The binder covers a mostly helical surface of a phasin protein from the Rhizobium/Agrobacterium group, where an exposed phenylalanine lies among alanines and charged side chains, with a loop at one edge. The binder is a 120-residue nanobody, and both chains are numbered sequentially rather than by an antibody scheme. None of these designs has been made or assayed; all structures and effects on binding are predictions.

Target sequence: MTEFQDIRIVELSEGESGAAEGPLTTMVLQLSADTPAAWSDAFNETWKGRASVMRRAATACGGTITSACMPYELQSQITEMNKIIAETNAFYRHSVEQAAARQDLELKHLKATLKYD

Starting nanobody: DVQLVESGGGLVQAGGSLRLSCAASGFTFKYYTMYWGRQAPGKGREWVSGILASGSITAYASSVKGRFTISRDNAKNTLYLQMNNLKPEDTALYYCAKSDIDDDGVLEYWGQGTQVTVSS

Backbone model:
Amino acid sequence: MTEFQDIRIVELSEGESGAAEGPLTTMVLQLSADTPAAWSDAFNETWKGRASVMRRAATACGGTITSACMPYELQSQITEMNKIIAETNAFYRHSVEQAAARQDLELKHLKATLKYD
Amino acid sequence: DVQLVESGGGLVQAGGSLRLSCAASGFTFKYYTMYWGRQAPGKGREWVSGILASGSITAYASSVKGRFTISRDNAKNTLYLQMNNLKPEDTALYYCAKSDIDDDGVLEYWGQGTQVTVSS
Repeated sequence: MTEFQDIRIVELSEGESGAAEGPLTTMVLQLSADTPAAWSDAFNETWKGRASVMRRAATACGGTITSACMPYELQSQITEMNKIIAETNAFYRHSVEQAAARQDLELKHLKATLKYD
Repeated sequence: DVQLVESGGGLVQAGGSLRLSCAASGFTFKYYTMYWGRQAPGKGREWVSGILASGSITAYASSVKGRFTISRDNAKNTLYLQMNNLKPEDTALYYCAKSDIDDDGVLEYWGQGTQVTVSS
């Protein structure tokens, strides 16, 4: 069965980055795959919850992480993002394993109750 | 120093309940994802449950979902595991773990554990 593959940052998206937002610049980081909604939720909650990374907002959605930051901050933001991505991968992997097990059990129960005549 | 001290274990009859606590110190508890794990005699460690820093997102091993509830109180720096409808196969040393990142990837800093024994 298809297993979750760890998500990682692949590159800065030049086409989607660069817009000014006051003194800040919109930075869009391309991820290695589209993020499942649950993965994005976990990343976004973890990022928001850490004081050292709350300085700039960041949002994971649809295969990118978007943040507005000073250009000189980007490398340090990527370093912190990588830590939270690793945590999110680990947390999400457990969630996917549990959801698959529950769904399989629910299908077996449904199959036992169906009538074909 | 990071310290995680589990308590609340003991001997309980099958079908019974226990509530485990994990007192955290030495770090800013509210910033970290926390896990419960367990290790039965002669077996490897098993992940049991996890909870994000805010407490809003939780996950459970399929073997305990519906029976165990993870929670946290960030004001008291304490992690909880409410265990209901306990079964003999839940007998294990239960430990809490702090999720963290280092050069080797995701590390778990874990406590000494508290023993839960479920009699049939």

At the outset, binder residues Thr33, Tyr35, Leu52, Ile57 and Ala59 surround target Phe91. CDR1 also reaches target Arg50, and CDR3 rests against target Lys83 and Ala86. Each step is made on the working design, the best so far, and compared with it.

The first step, Y31E/A53L, is predicted to improve binding and becomes the working design. In CDR2, Ala53 has no lasting contact, whereas Leu53 lies against target Thr46 and Gly49 and forms a backbone hydrogen bond to Glu45, which binder Ser54 now also engages. In CDR1, Glu31 keeps the backbone bond to target Arg50. A better seated CDR2 is a plausible cause, though neither substitution is isolated.

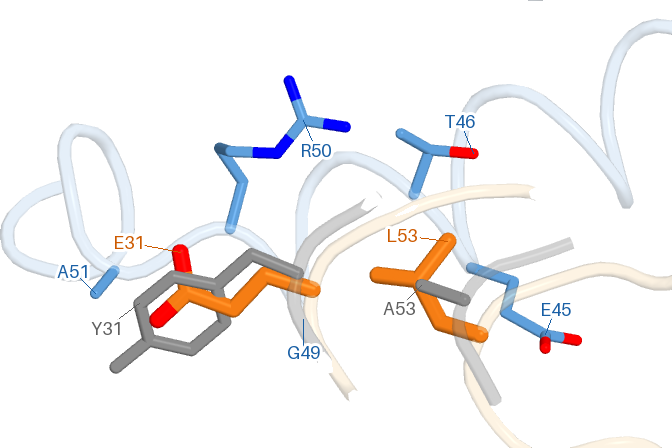
Y31E/A53L beside target Glu45, Thr46, Gly49 and Arg50, with old side chains gray, new ones orange and target residues blue. Only one of the repeated predictions is pictured each time, with dashes for its possible hydrogen bonds; the text counts only contacts that most of the models share.

With E31F/L53Y, the nanobody is far less likely to bind, by the model, and the pair is dropped. No reliable placement on the target emerges. The aromatic rings may be too bulky together near the target loop, but there are no contacts to confirm this.

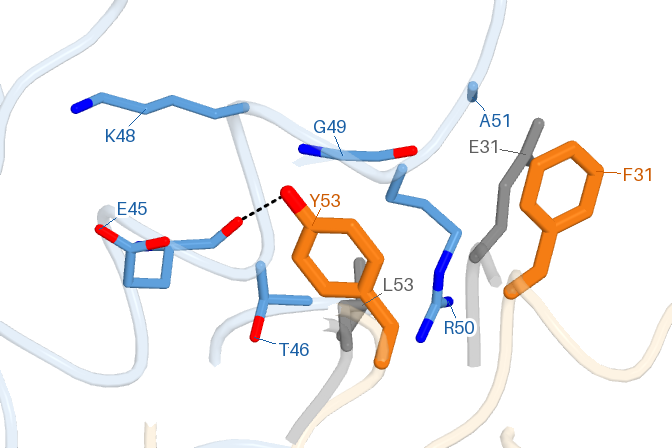
E31F/L53Y near target Glu45, Thr46, Gly49 and Arg50.

S54G/S56R is predicted to be neutral and is not kept. In CDR2, Gly54 gives up the serine's hydrogen bonds to target Glu45, while Arg56 replaces a hydrogen bond with salt bridges to target Asp41 and Glu45. Gain and loss may cancel.

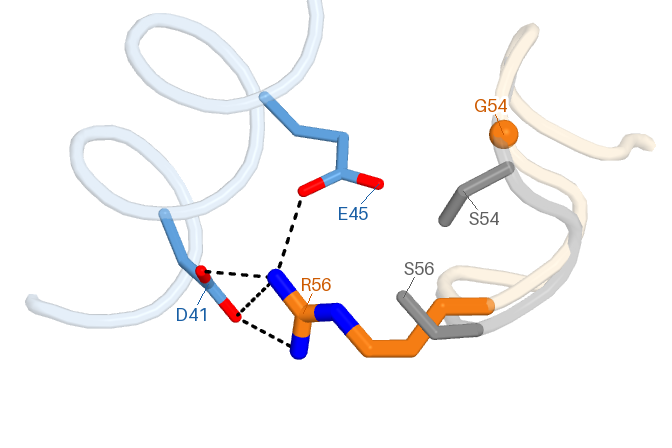
S54G/S56R with target Asp41 and Glu45.

E31Y/I57V gives a much poorer predicted binder and is discarded. Tyr31 adds contacts with target Ser52 and Val53, but the shorter Val57 loses target Asp41 while keeping Phe91. Backbone bonds from binder Leu53 and Ser62 also disappear. CDR2 may be loosened, although these changes hardly explain so large a drop.

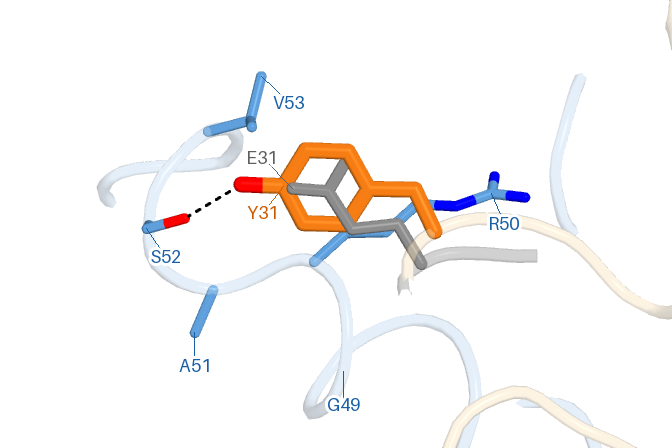
E31Y along the target segment from Gly49 to Val53.

The T33I/I101V variant is predicted to bind more tightly and is carried forward. Ile33 in CDR1 meets target Phe91 as the threonine does, but with a wholly nonpolar side chain. In CDR3, Val101 keeps target Ala86 and releases Lys83 and Glu87. New hydrogen bonds, from binder Tyr35 to the target's Phe91 backbone and from binder Ser99 to target Glu87, suggest a better fit along this helix.

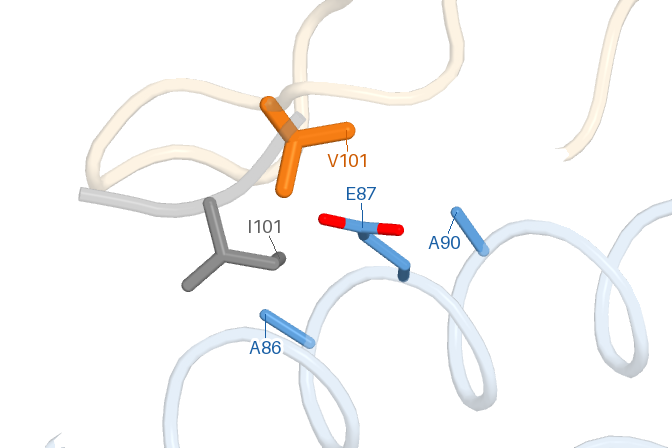
I101V near target Ala86, Glu87 and Ala90, with the old binder laid onto the new pose.

E31Y/G50F is predicted to be strongly deleterious and is rejected. The model finds no dependable arrangement of the complex. Binder Gly50, at the start of CDR2, grazes target Phe91, so a ring there might crowd the residues around it.

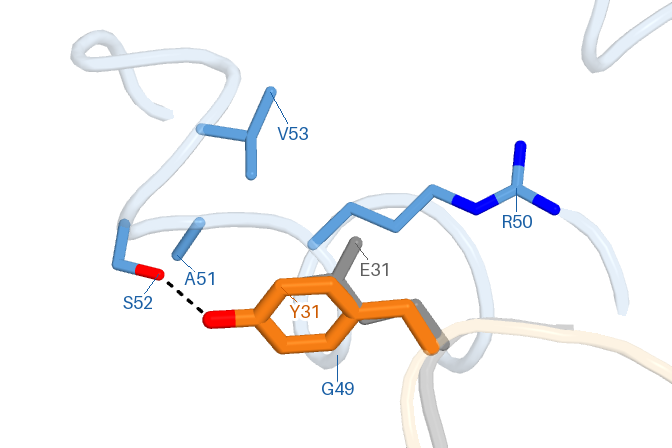
E31Y beside target Arg50, Ala51, Ser52 and Val53.

A59T/V101P leaves predicted binding about the same, and the working design stands. Thr59 keeps target Phe91 and adds Ser95, Pro101 shifts from target Ala86 to Lys83 and Glu87, and binder Asp102 forms a salt bridge with Lys83. The loss of CDR1 packing against target Arg50 may offset these gains.

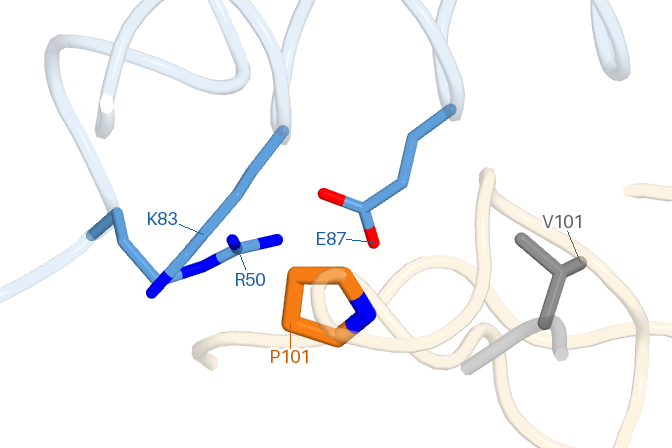
V101P with target Arg50, Lys83 and Glu87, the old binder superimposed on the new pose.

Y32H/L107S yields a better predicted binder, which becomes the working design. His32 in CDR1 only brushes target Arg50, against which the tyrosine rests, and position 107 in CDR3 has no steady contact before or after. The benefit appears indirect: binder Ile33, Ser56 and Ile57 gain contacts with target Glu87, Glu45 and Asp41, respectively, and binder Asp100 no longer sits near the like charge of Glu87.

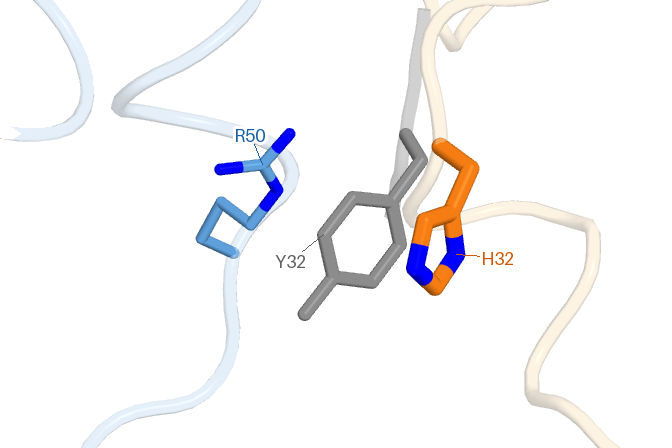
Y32H next to target Arg50.

L53E/S54A is predicted to impair binding and is set aside. Glu53 gains a salt bridge to target Arg50 and a hydrogen bond to Thr46, but brings negative charge close to target Glu45. Ala54 cannot supply the serine's side-chain bond to that glutamate. Repulsion and the missing hydroxyl probably outweigh the new bonds.

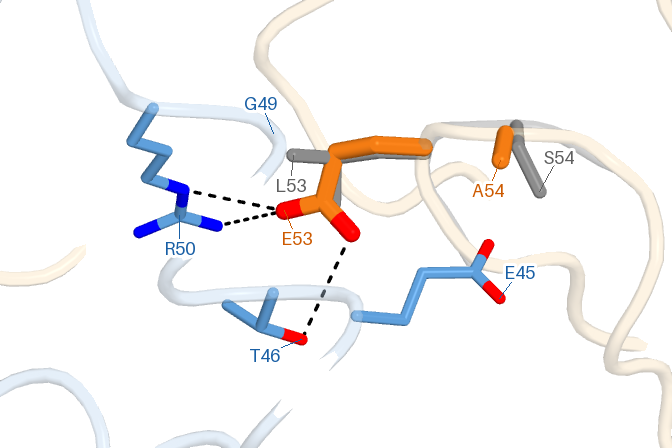
L53E/S54A among target Glu45, Thr46, Gly49 and Arg50.

After L53N/S99Y, the nanobody is predicted to bind much more weakly, so neither substitution stays. The polar Asn53 only skims the surface that leucine covers. In CDR3, Tyr99 exchanges a hydrogen bond to target Glu87 for packing on Glu87 and Ala90 and a bond to His94, while binder Tyr35 leaves target Phe91. Either site could be responsible.

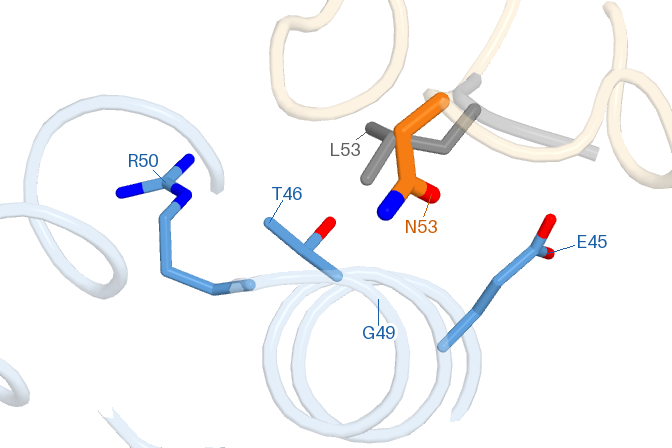
L53N facing target Glu45, Thr46, Gly49 and Arg50.

E31D/V101I makes binding less likely, by the model, and is not retained. The shorter Asp31 holds the backbone bond to target Arg50 but no longer lies against that residue, and binder Leu53 loses its bond to target Glu45. Ile101 touches the same residues as valine, which points tentatively to lost reach at position 31.

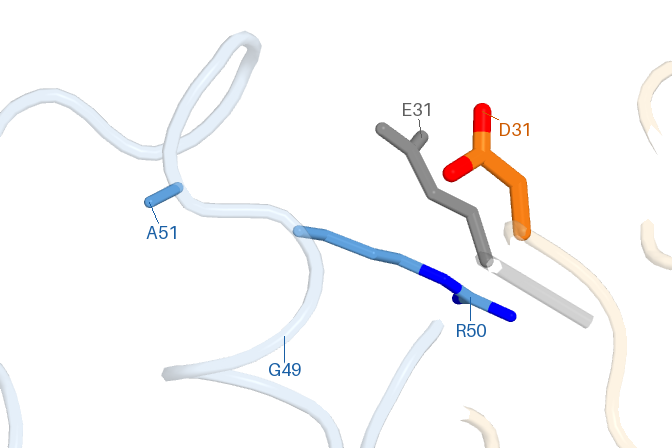
E31D with target Gly49, Arg50 and Ala51.

G55H/I57D is predicted to be deleterious and is dropped. His55 finds no stable partner. Asp57 forfeits the isoleucine's packing against target Asp41, Glu45 and Phe91 and places a like charge beside Glu45, which loses its bond from binder Ser56. An acid seems poorly suited to a site between carboxylates and an aromatic ring.

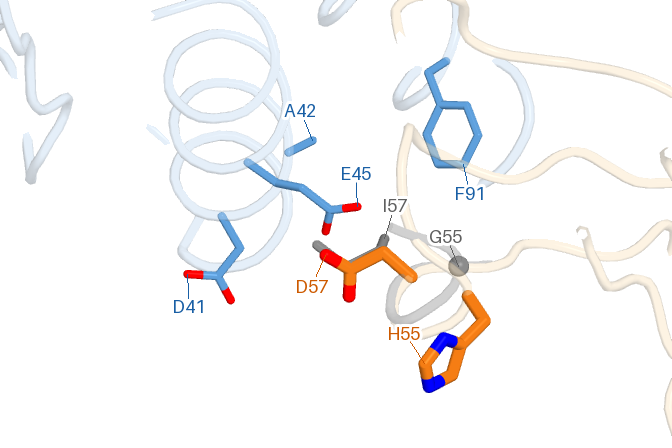
G55H/I57D near target Asp41, Ala42, Glu45 and Phe91.

S54D/I57L produces a poorer predicted binder, leaving the working design unchanged. Asp54 sets a carboxylate against target Glu45, and the bonds from binder positions 53, 54 and 56 to that residue vanish. Leu57 keeps only target Asp41, suggesting that shape matters here as well as hydrophobicity.

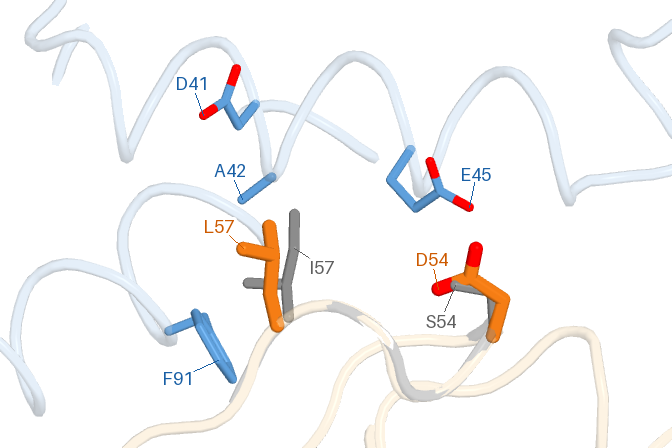
S54D/I57L beside target Asp41, Ala42, Glu45 and Phe91.

Y35P/V101E is predicted to impair binding severely and is rejected. Pro35 loses the tyrosine's contact with target Phe91 and may distort its own strand. Glu101 gains a backbone bond to target Lys83 but leaves Glu87, whose bond from binder Ser99 also goes, and CDR2 loses some of its hold on target Asp41 and Glu45.

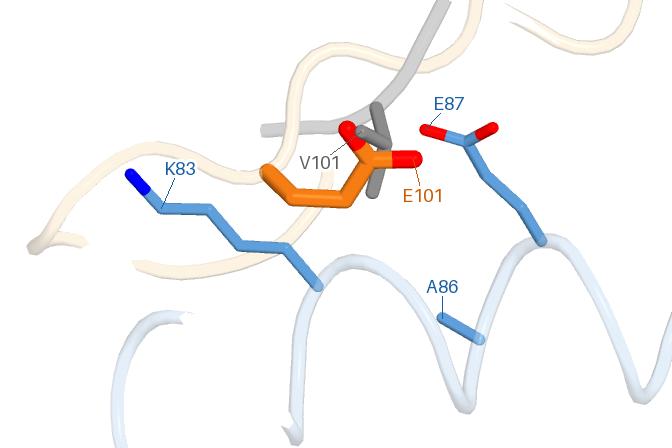
V101E against target Lys83, Ala86 and Glu87.

With E31M/V101S, binding is about as likely as before, by the model, and the pair is not adopted. Met31 preserves the backbone bond and packing at target Arg50 and adds Val53. Ser101 keeps the valine's partners and hydrogen-bonds to target Glu87. Neither a charge at 31 nor a hydrophobe at 101 appears essential.

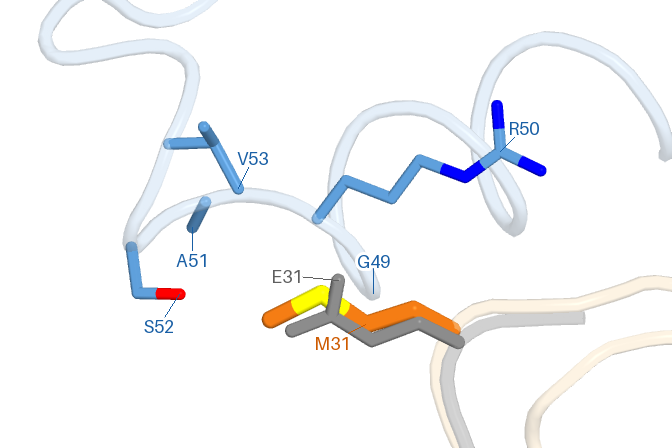
E31M alongside target Arg50, Ala51, Ser52 and Val53.

E31Y/D100N is predicted to be neutral and is passed over. Tyr31 holds target Arg50 and reaches Ser52 and Val53, although binder Leu53 loses its backbone bond. Position 100 in CDR3 stays off the target. Since tyrosine is tolerated here, the earlier losses with E31Y may owe more to I57V and G50F, though the backgrounds differ.

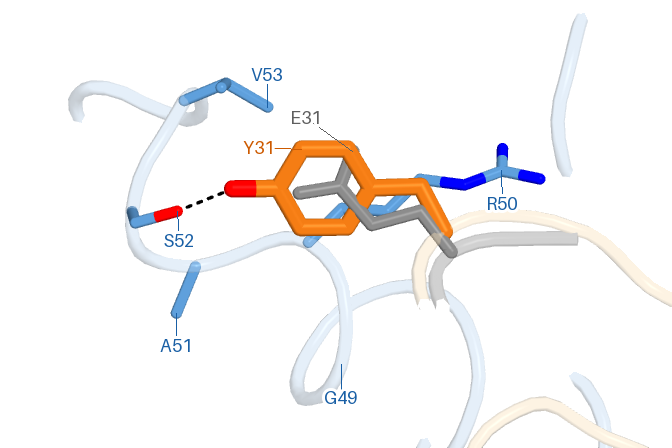
E31Y with target residues Gly49 to Val53.

Y35V/A59S makes an about equally good predicted binder and is not taken up. Val35 leaves target Phe91, while Ser59 keeps it and hydrogen-bonds to target Ser95. The Tyr35 contact thus seems dispensable or replaceable, so the cost of Y35P/V101E more plausibly comes from the proline backbone or the added glutamate.

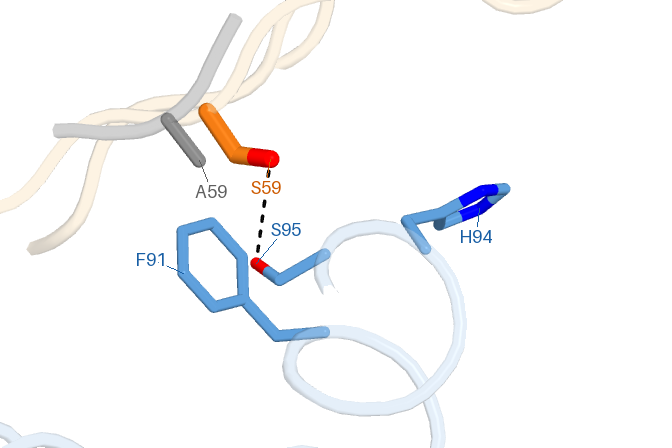
A59S near target Phe91, His94 and Ser95.

The best design overall carries Y31E/Y32H/T33I/A53L/I101V/L107S and is predicted to bind far more tightly than the starting nanobody, with a confidently modelled interface.

Final nanobody: DVQLVESGGGLVQAGGSLRLSCAASGFTFKEHIMYWGRQAPGKGREWVSGILLSGSITAYASSVKGRFTISRDNAKNTLYLQMNNLKPEDTALYYCAKSDVDDDGVSEYWGQGTQVTVSS

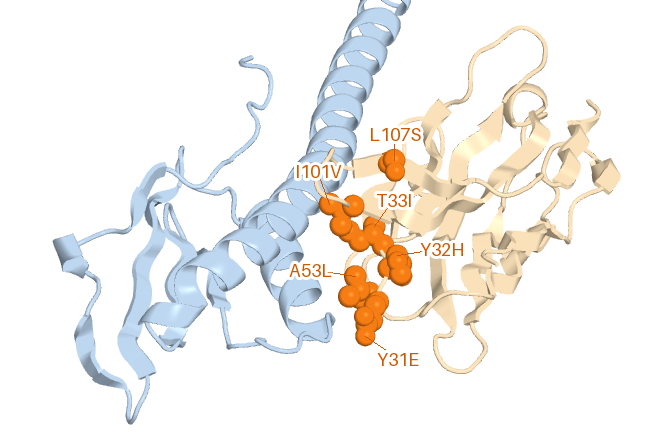
The whole final complex, with the target pale blue, the binder pale orange and side chains that differ from the start as orange spheres.

Because every step pairs two substitutions, preferences at single positions remain inferences. The predictions favor a CDR2 closely fitted around target Glu45: leucine at binder position 53 to cover target Thr46 and Gly49, hydrogen-bond donors at 54 and 56 (or a compensating arginine at 56), and isoleucine at 57 to span target Asp41 and Phe91. Binder Leu52 and a small residue at 59 also cover Phe91. At binder position 31, they favor a side chain long enough to lie against target Arg50, whether glutamate, methionine or, in some backgrounds, tyrosine. Around target Glu87, they favor binder Ile33, Ser99 and a compact residue at 101, with the His32 and Ser107 pair apparently helping indirectly. They disfavor acids at binder positions 53, 54 and 57, all close to target Glu45, and, less certainly, aromatic rings at 50, 53 or 99, asparagine at 53, proline at 35 and glutamate at 101.